# Editing an antibody Fv against a DUF433 domain-containing protein

The target was a DUF433 domain-containing protein from Clostridia.

Target sequence: MQEISPGIVVDPEIKGGKPVIKGTRVPVDLLLGKLAGGATYEEVMEEYELTRDQIYAALRFAATVSTPITCNTTGRDLE

Starting Fv, with each chain numbered sequentially: VH: QVQLQESGPGLVKPSETLSLTCTVSGGSMNNPLDLWTWIRQSPGKGLEWIGHIFYNGKAYYNPSLKSRLTISIDTSKTQFSLKLSSVTAADTAIYYCVRVDRFLNTEIWGQGTMVTVSS VL: DIQMTQSPSSLSASVGDRVTITCQASQDDDGELNWYQQKPGKAPKLLIYDASNLQTGVPSRFSGSGSGTDFTFTISSLQPEDIATYFCQHHYDGLVAFGGGTKVEIK

In silico complex, binder last:
Amino acid sequence: MQEISPGIVVDPEIKGGKPVIKGTRVPVDLLLGKLAGGATYEEVMEEYELTRDQIYAALRFAATVSTPITCNTTGRDLE
Amino acid sequence: QVQLQESGPGLVKPSETLSLTCTVSGGSMNNPLDLWTWIRQSPGKGLEWIGHIFYNGKAYYNPSLKSRLTISIDTSKTQFSLKLSSVTAADTAIYYCVRVDRFLNTEIWGQGTMVTVSS
Amino acid sequence: DIQMTQSPSSLSASVGDRVTITCQASQDDDGELNWYQQKPGKAPKLLIYDASNLQTGVPSRFSGSGSGTDFTFTISSLQPEDIATYFCQHHYDGLVAFGGGTKVEIK
């Protein structure tokens, strides 16, 4: 298990190494899909037993990875 | 751009060890999101996942091959490798190395290398 | 050990036809089901990940659906460039298995 961003971990034993919220099996891509589909923060928090800070951690991670020109600490080399 | 290239002997005698290296150029191997993967393809078995390894050396193997198989990674040389012992004609296949990104779901495939097991 | 049963093993269809391919997993788990296309002489290419998500650059005529043990891949209107062999792949935690493949031809 490695914490690749604050509150986000990669573990080969968890979801085939997909990034998940630390302490859970909730993949970041699943969470983003729910929010993009119109789920509220409150609905996601209740369904997946997450805190608002855990949702923010996932959003922060995704924002960093989706900006490949500037990132040298998210597990992608500078591009 | 990242590129992967398989290298190793194209002909291996039965009972010997098949050894292949995948060399990665244009990128690094220190990303925990990447699975460094071996896949082979033969007329008799189609596509077969051999195994994969993470940057930290944790490896996962196809149960059908596990007893004969070692996958290794050397991040300083940007290489990962495959050793398959006690080969038979059934191990004749095209061998691919692949980088699989577990968040972006992108894949980079090598060109593949044909390995024939024959006396 | 997850086994993937893919059917049919081959099919022929006309340009414009709807083509459907299925995969059945031997276990109902929390795994990821992916679909690959392989054209002759080329390495496989990922088309659909996690049952229904189109990979970047993949035409919208390709789609996937299903959950649990039963998964379906569809080409809504077959094109000449879609002649290929298609494979499902199951990824559960640390293990991966491919289906046997479906060869698609134009008749």
């Amino acid at each position: 298990m490695q914490e690749i961003s604050p509150g986000i971990v990669v573990d080969p034993e968890i979801k085939g190494g997909k990034p998940v919220i630390k302490g859970t099996r909730v993949p970041v891509d699943l969470l983003l899909g729910k929010l993009a589909g119109g789920a509220t923060y409150e609905e996601v928090m209740e369904e997946y037993e997450l805190t608002r800070d855990q949702i923010y951690a996932a959003l922060r991670f995704a924002a960093t990875v989706s900006t490949p020109i500037t990132c040298n600490t998210t597990g992608r080399d500078l591009e | 751009q990242v590129q992967l290239q398989e290298s190793g002997p194209g002909l291996v005698k039965p009972s010997e060890t098949l050894s292949l290296t995948c060399t990665v150029s244009g990128g690094s191997m220190n990303n925990p999101l990447d699975l460094w993967t071996w896949i082979r393809q033969s007329p008799g078995k189609g596509l077969e996942w051999i195994g994969h390894i993470f940057y930290n050396g944790k490896a996962y193997y196809n149960p059908s091959l596990k007893s004969r198989l070692t996958i290794s990674i050397d991040t300083s040389k940007t290489q990962f490798s495959l050793k398959l012992s006690s080969v038979t004609a059934a191990d004749t296949a095209i061998y691919y190395c692949v980088r699989v990104d577990r968040f972006l779901n992108t894949e980079i495939w090598g060109q593949g290398t044909m390995v024939t097991v024959s006396s | 050990d997850i086994q993937m049963t893919q059917s049919p093993s081959s099919l022929s269809a006309s340009v414009g036809d709807r083509v459907t391919i299925t995969c059945q997993a031997s276990q109902d788990d929390d795994g990821e089901l992916n679909w690959y296309q392989q054209k002759p002489g080329k390495a496989p290419k990922l088309l659909i990940y996690d049952a229904s998500n189109l990979q970047t650059g993949v035409p919208s005529r390709f789609s996937g659906s299903g959950s649990g043990t039963d998964f379906t891949f569809t080409i809504s209107s077959l094109q000449p460039e879609d002649i290929a062999t298609y494979f499902c792949q199951h990824h559960y935690d640390g293990l991966v298995a491919f289906g046997g493949g479906t060869k698609v031809e134009i008749k």

All structures and outcomes were computed predictions, and none was measured in a laboratory.

## 1. H:N31->E and H:K58->Y

The first candidate combined H:N31->E and H:K58->Y (H: and L: mark the binder's heavy and light chains; target residues are unprefixed). H:N31, in CDR-H1, rested against R76, while H:K58, in CDR-H2, had no stable target contact. The variant was dropped, being predicted to bind far worse. It could not be placed reliably, and neither edit could be blamed individually.

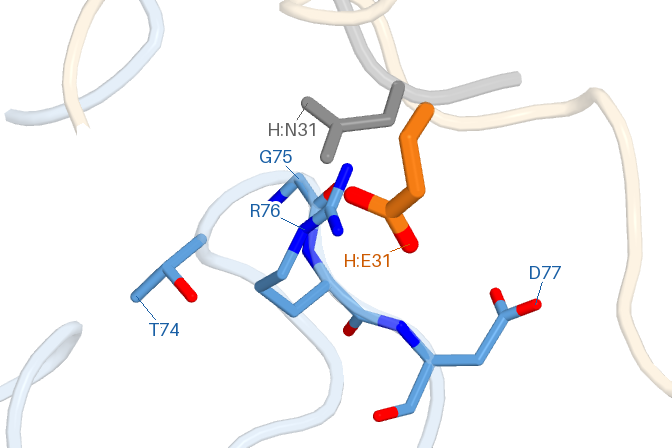
H:N31->E overlaid on the earlier pose near T74, G75, R76 and D77, with the old side chain gray, the new one orange and target residues blue. These views use one predicted model apiece and draw its polar contacts as dashes; some don't hold up in repeat predictions, and the text doesn't count them.

## 2. H:F103->G

H:F103->G removed a CDR-H3 ring that lay against P19 and the helical residues V28, D29, L32, F61, A62 and V65. Predicted binding was far weaker than that of the reference, the best design so far. No dependable pose emerged, but glycine presumably left this largely hydrophobic pocket unfilled.

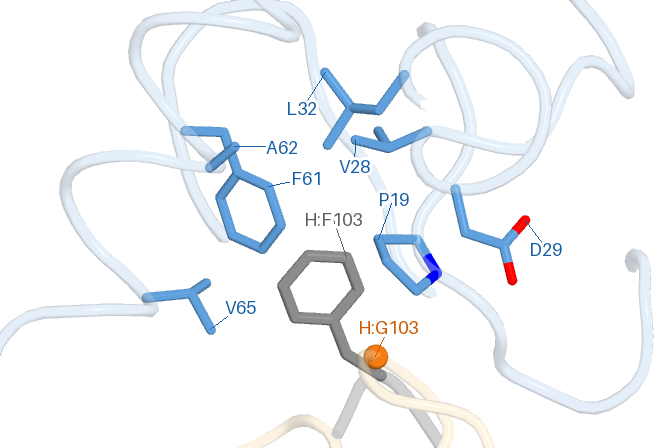
H:F103->G among P19, V28, L32, F61 and V65.

## 3. H:L33->E

H:L33->E replaced a CDR-H1 leucine that touched I4 and P19. The edit made the Fv bind far worse in the prediction. Its placement was uncertain, although burying a carboxylate against these nonpolar residues would probably be costly.

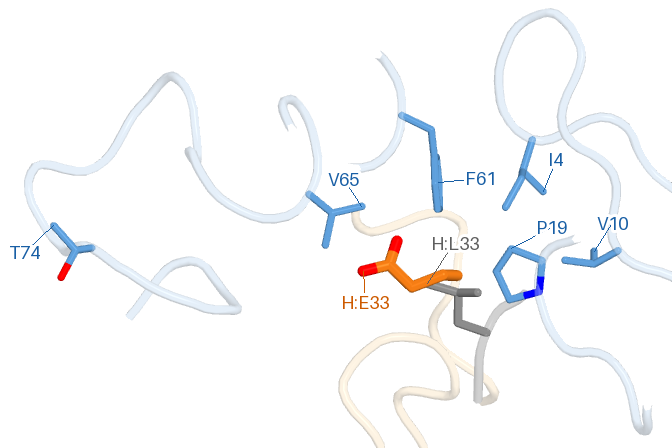
H:L33->E near I4, V10, P19 and F61.

## 4. L:G94->S

L:G94->S added a small polar side chain in CDR-L3, where glycine grazed P12. The prediction flagged an affinity gain, and this candidate became the reference. Serine also only grazed P12, but neighbouring L:D93 gained a backbone-to-backbone hydrogen bond with G16. Being less flexible than glycine, serine may have steadied the loop.

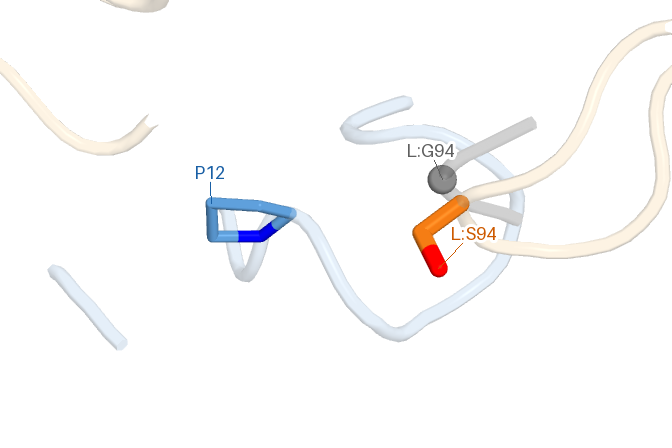
L:G94->S beside P12.

## 5. H:Y55->N

H:Y55->N shortened a CDR-H2 residue that hydrogen-bonded to Q2, on a target strand. The edit weakened predicted affinity and was discarded. Asparagine scarcely reached Q2, and H:Y60 lost its hydrogen bond to E13. New contacts from H:N31 to R76 and L:S94 to P12 apparently did not compensate.

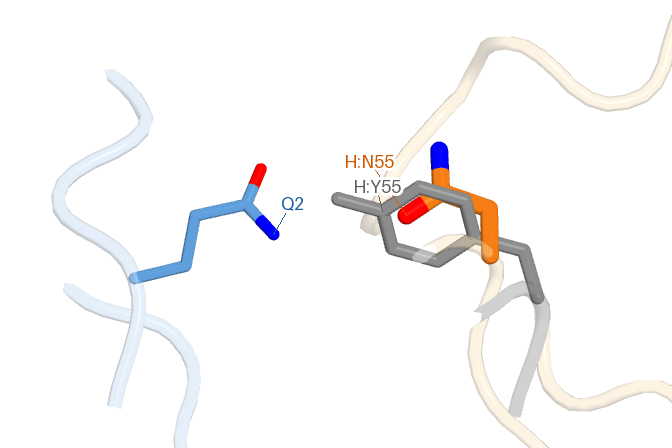
H:Y55->N beside Q2.

## 6. H:N105->H

H:N105->H altered a CDR-H3 residue that hydrogen-bonded to K18 and D29. The variant's predicted affinity decreased, so asparagine stayed. Histidine kept only the D29 bond, and H:L33 lost contact with F61, although L:S94 bonded to the P12 backbone. The compact amide, both donor and acceptor, probably bridged the oppositely charged target residues better.

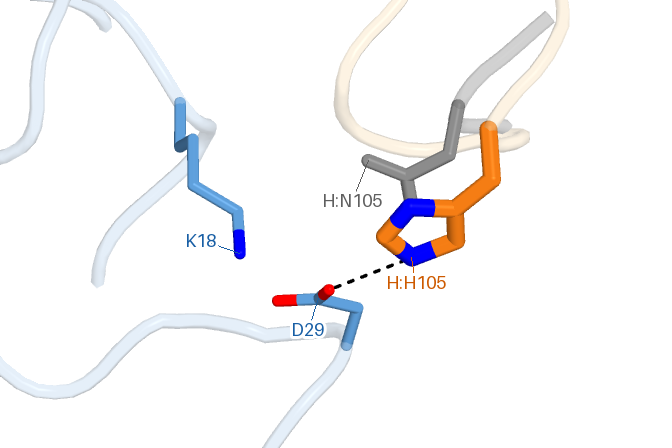
H:N105->H with K18 and D29.

## 7. L:E32->D

L:E32->D shortened a CDR-L1 acid that formed a salt bridge with K18. The variant brought neither predicted gain nor loss and was not adopted. Aspartate paired with K15 and K18, while L:D50 paired with K18 but approached the like-charged D29. The L:D30 bridge to K15 and the H:N105 bond to D29 disappeared, suggesting an even exchange.

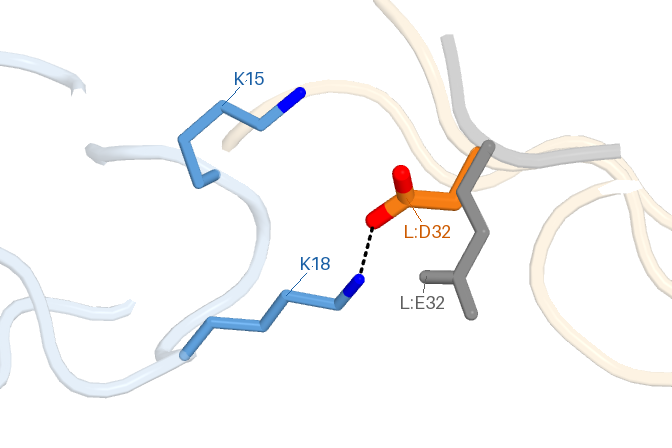
L:E32->D with K15 and K18.

## 8. H:D101->R

H:D101->R reversed the charge of a CDR-H3 residue that lay against R76 in a salt bridge. Modelled binding was weaker than that of the reference, which was retained. Arginine found no stable partner and the pose shifted, separating H:D34 from R76 and H:L33 from F61. Repulsion of R76 was a plausible cause.

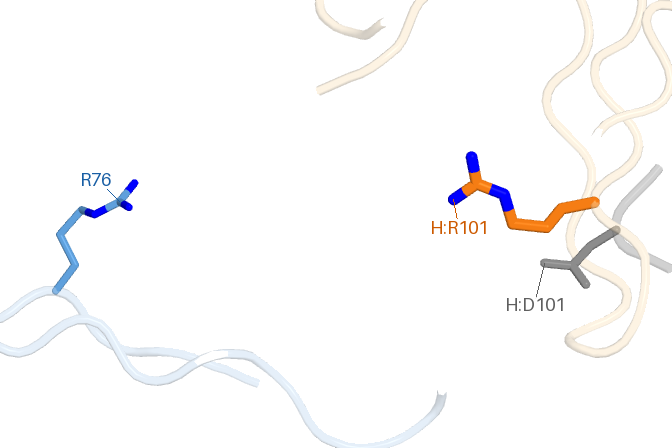
H:D101->R near R76.

## 9. L:H91->F

L:H91->F exchanged the CDR-L3 ring that rested on G16. The edit made the Fv bind better in the prediction and was carried forward. Phenylalanine still covered G16 and H:K58 now touched P12, although H:L33 lost F61 and L:E32 its salt bridge to K18. A nonpolar ring may have suited the exposed backbone of glycine better.

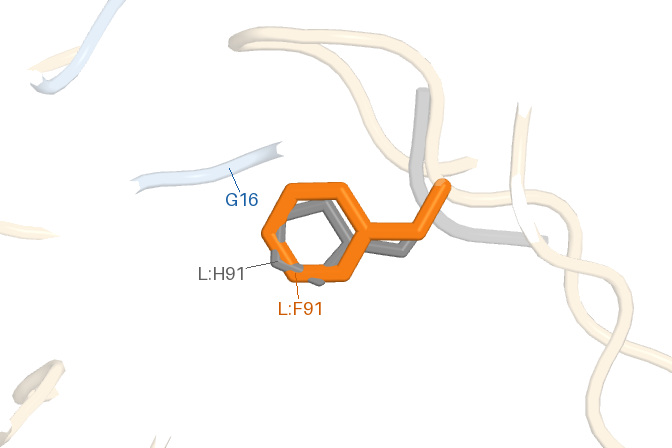
L:H91->F beside G16.

## 10. L:V96->S

L:V96->S changed a CDR-L3 residue with no persistent target contact. The prediction flagged an affinity loss, and valine stayed. Serine likewise made no lasting contact; H:K58 left P12, while L:E32 regained its K18 bridge and L:S94 bonded to the P12 backbone. These mixed changes did not explain the result, though valine may have supported the loop internally.

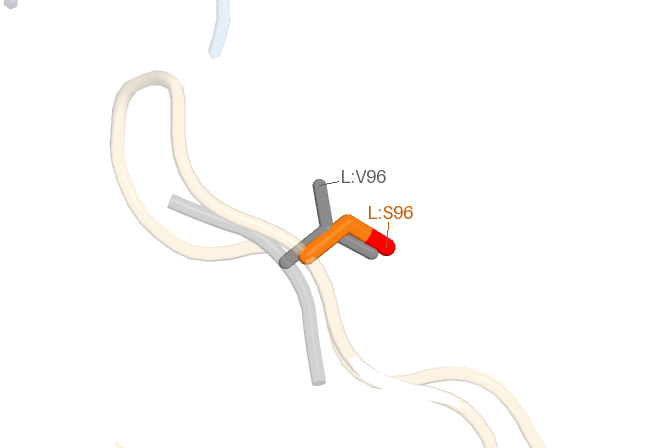
L:V96->S, with no target residue near enough to draw.

## 11. L:D93->N

L:D93->N neutralised a CDR-L3 aspartate that touched E13, hydrogen-bonded to the K15 and G16 backbones, and formed a salt bridge with R25. The edit greatly weakened predicted affinity and was rejected. Asparagine retained only the E13 contact. Since the side chains are similar in size, the carboxylate's charge and ability to accept hydrogen bonds probably mattered.

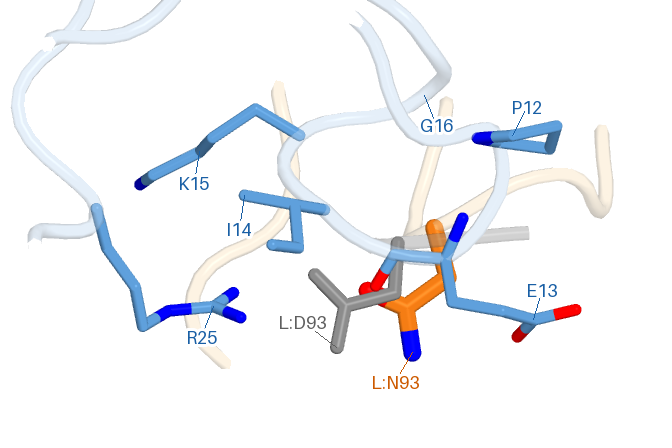
L:D93->N near E13, K15, G16 and R25.

## 12. H:F103->Y and L:D93->N

H:F103->Y added a hydroxyl to the ring in the hydrophobic pocket, while L:D93->N again replaced the partner of R25. The variant's predicted affinity decreased sharply, leaving the reference unchanged. Tyrosine kept the pocket contacts except L32, whereas asparagine merely brushed P12, E13 and R25. Because L:D93->N alone had caused a large loss, tyrosine's own effect remained unresolved.

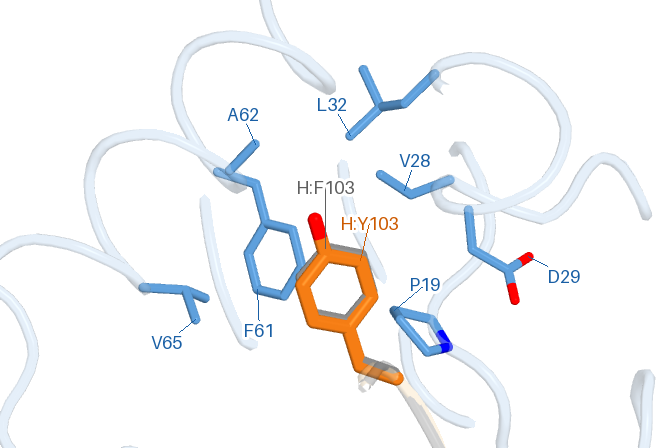
H:F103->Y among P19, V28, D29, L32 and F61.

## 13. H:N31->I and L:D93->Y

H:N31->I changed a residue lying against G75 and R76, and L:D93->Y replaced the acid engaging E13, K15, G16 and R25. The variant was dropped, with far worse predicted binding. No trustworthy pose resulted. Losing the carboxylate was a likely contributor, but these edits were not tested separately.

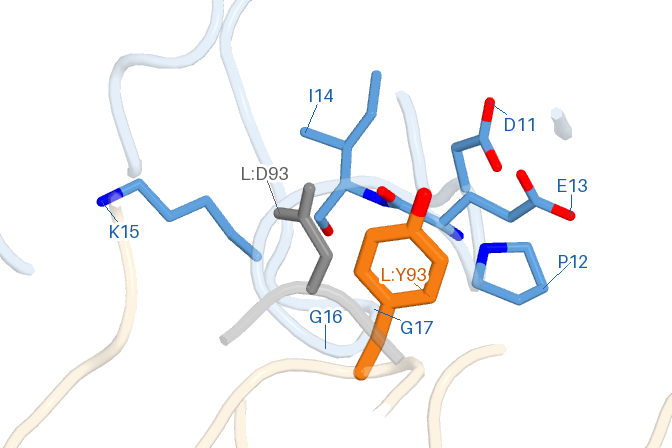
L:D93->Y overlaid on the earlier pose, beside target residues D11 to G17.

## 14. H:N31->S and L:E32->D

H:N31->S shortened the residue touching G75 and R76, and L:E32->D changed an acid that now only skimmed K18. Computed binding was on par with that of the reference, and neither edit was kept. Serine retained R76, and aspartate again paired with K15 and K18. Among other shifts, L:D30 lost its K15 bridge and H:N105 its K18 bond, so gains and losses seemingly cancelled.

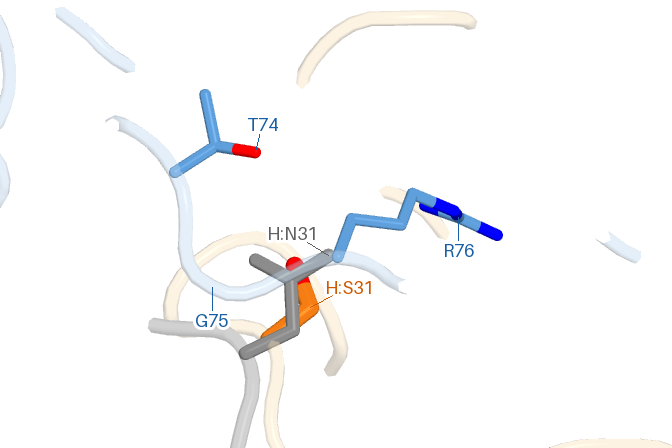
H:N31->S near T74, G75 and R76.

## 15. H:N56->T and H:K58->I

H:N56->T and H:K58->I both lay in CDR-H2, where the asparagine had no lasting target contact and the lysine touched P12. Together they made the Fv bind better in the prediction, giving a new reference. Threonine remained without a stable partner, isoleucine lay against P12, and H:L33 regained F61. A branched hydrocarbon may have suited the proline ring, but either edit could have produced the gain.

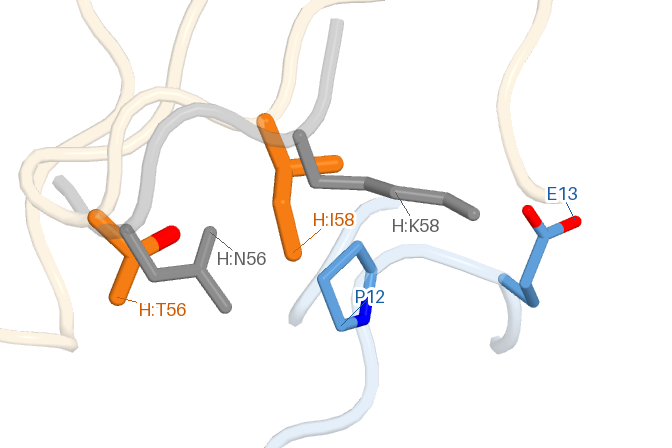
H:K58->I and H:N56->T, shown with P12 and E13.

## 16. L:D93->N

L:D93->N was applied to the new reference, whose aspartate still engaged E13, K15, G16 and R25. The prediction flagged a large affinity loss, and aspartate stayed. Asparagine kept E13 and the G16 backbone bond, and hydrogen-bonded to R25, but lacked the salt bridge and K15 bond. A neutral amide thus seemed insufficient even when it remained in position.

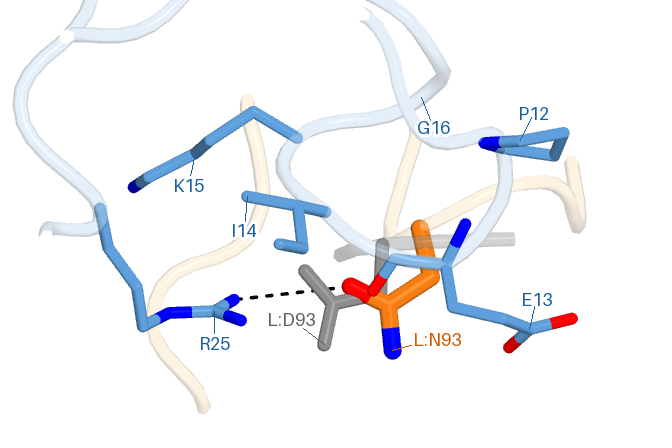
L:D93->N with target residues P12 to G16 and R25.

## 17. L:F91->D

L:F91->D substituted an acid for the ring covering G16. The edit severely weakened predicted affinity and was discarded. Aspartate hardly reached G16, H:I58 left P12, and H:Y60 lost its E13 hydrogen bond, although some light-chain contacts were gained. The order of phenylalanine, then histidine, then aspartate suggested a preference for a broad nonpolar face.

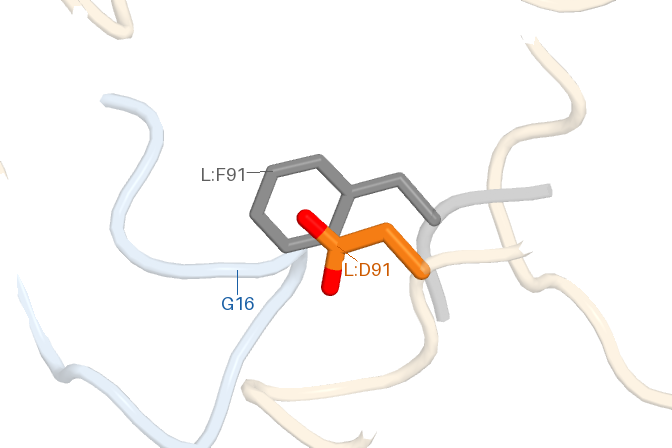
L:F91->D beside G16.

## The resulting design and the target's preferences

The best design was candidate 15, which carried L:G94->S, L:H91->F, H:N56->T and H:K58->I. It had a confidently modelled interface and was predicted to bind far better than the starting Fv.

Final sequence: VH: QVQLQESGPGLVKPSETLSLTCTVSGGSMNNPLDLWTWIRQSPGKGLEWIGHIFYTGIAYYNPSLKSRLTISIDTSKTQFSLKLSSVTAADTAIYYCVRVDRFLNTEIWGQGTMVTVSS VL: DIQMTQSPSSLSASVGDRVTITCQASQDDDGELNWYQQKPGKAPKLLIYDASNLQTGVPSRFSGSGSGTDFTFTISSLQPEDIATYFCQHFYDSLVAFGGGTKVEIK

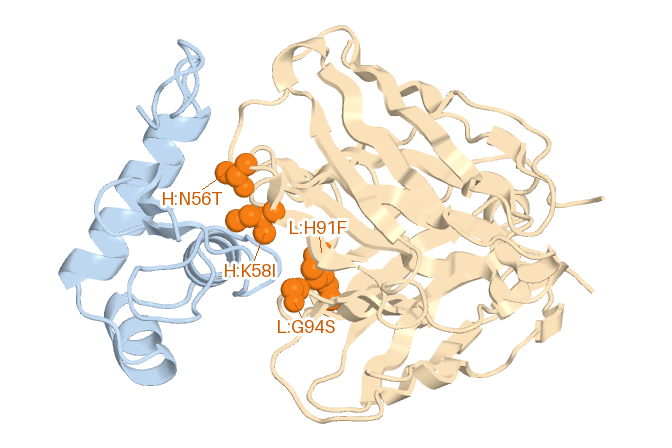
The whole final complex, with the target pale blue, the binder pale orange and side chains differing from the start as orange spheres.

The predictions favoured nonpolar side chains against the target's hydrophobic surface: phenylalanine at H:103 in the pocket lined by P19, V28, L32, F61 and V65, and leucine at H:33 against P19 and F61. Along the target loop from P12 to K18, they favoured aspartate at L:93, engaging both the backbone and nearby R25, phenylalanine at L:91 over G16, and asparagine at H:105 between K18 and D29. H:F54, H:Y60, H:R102 and L:D30 also contacted this loop but were never varied.

Around these positions, the predictions preferred serine at L:94, valine at L:96, and H:T56 together with H:I58. H:Y55 and H:D101 also outperformed their replacements, although neither was among the final model's main contacts. L:32 tolerated either acid.

The changes to avoid, on these predictions, were emptying the hydrophobic pocket, placing an acid at H:33 or L:91, directing a positive charge at R76, and removing the carboxylate of L:D93, even for a residue as similar as asparagine.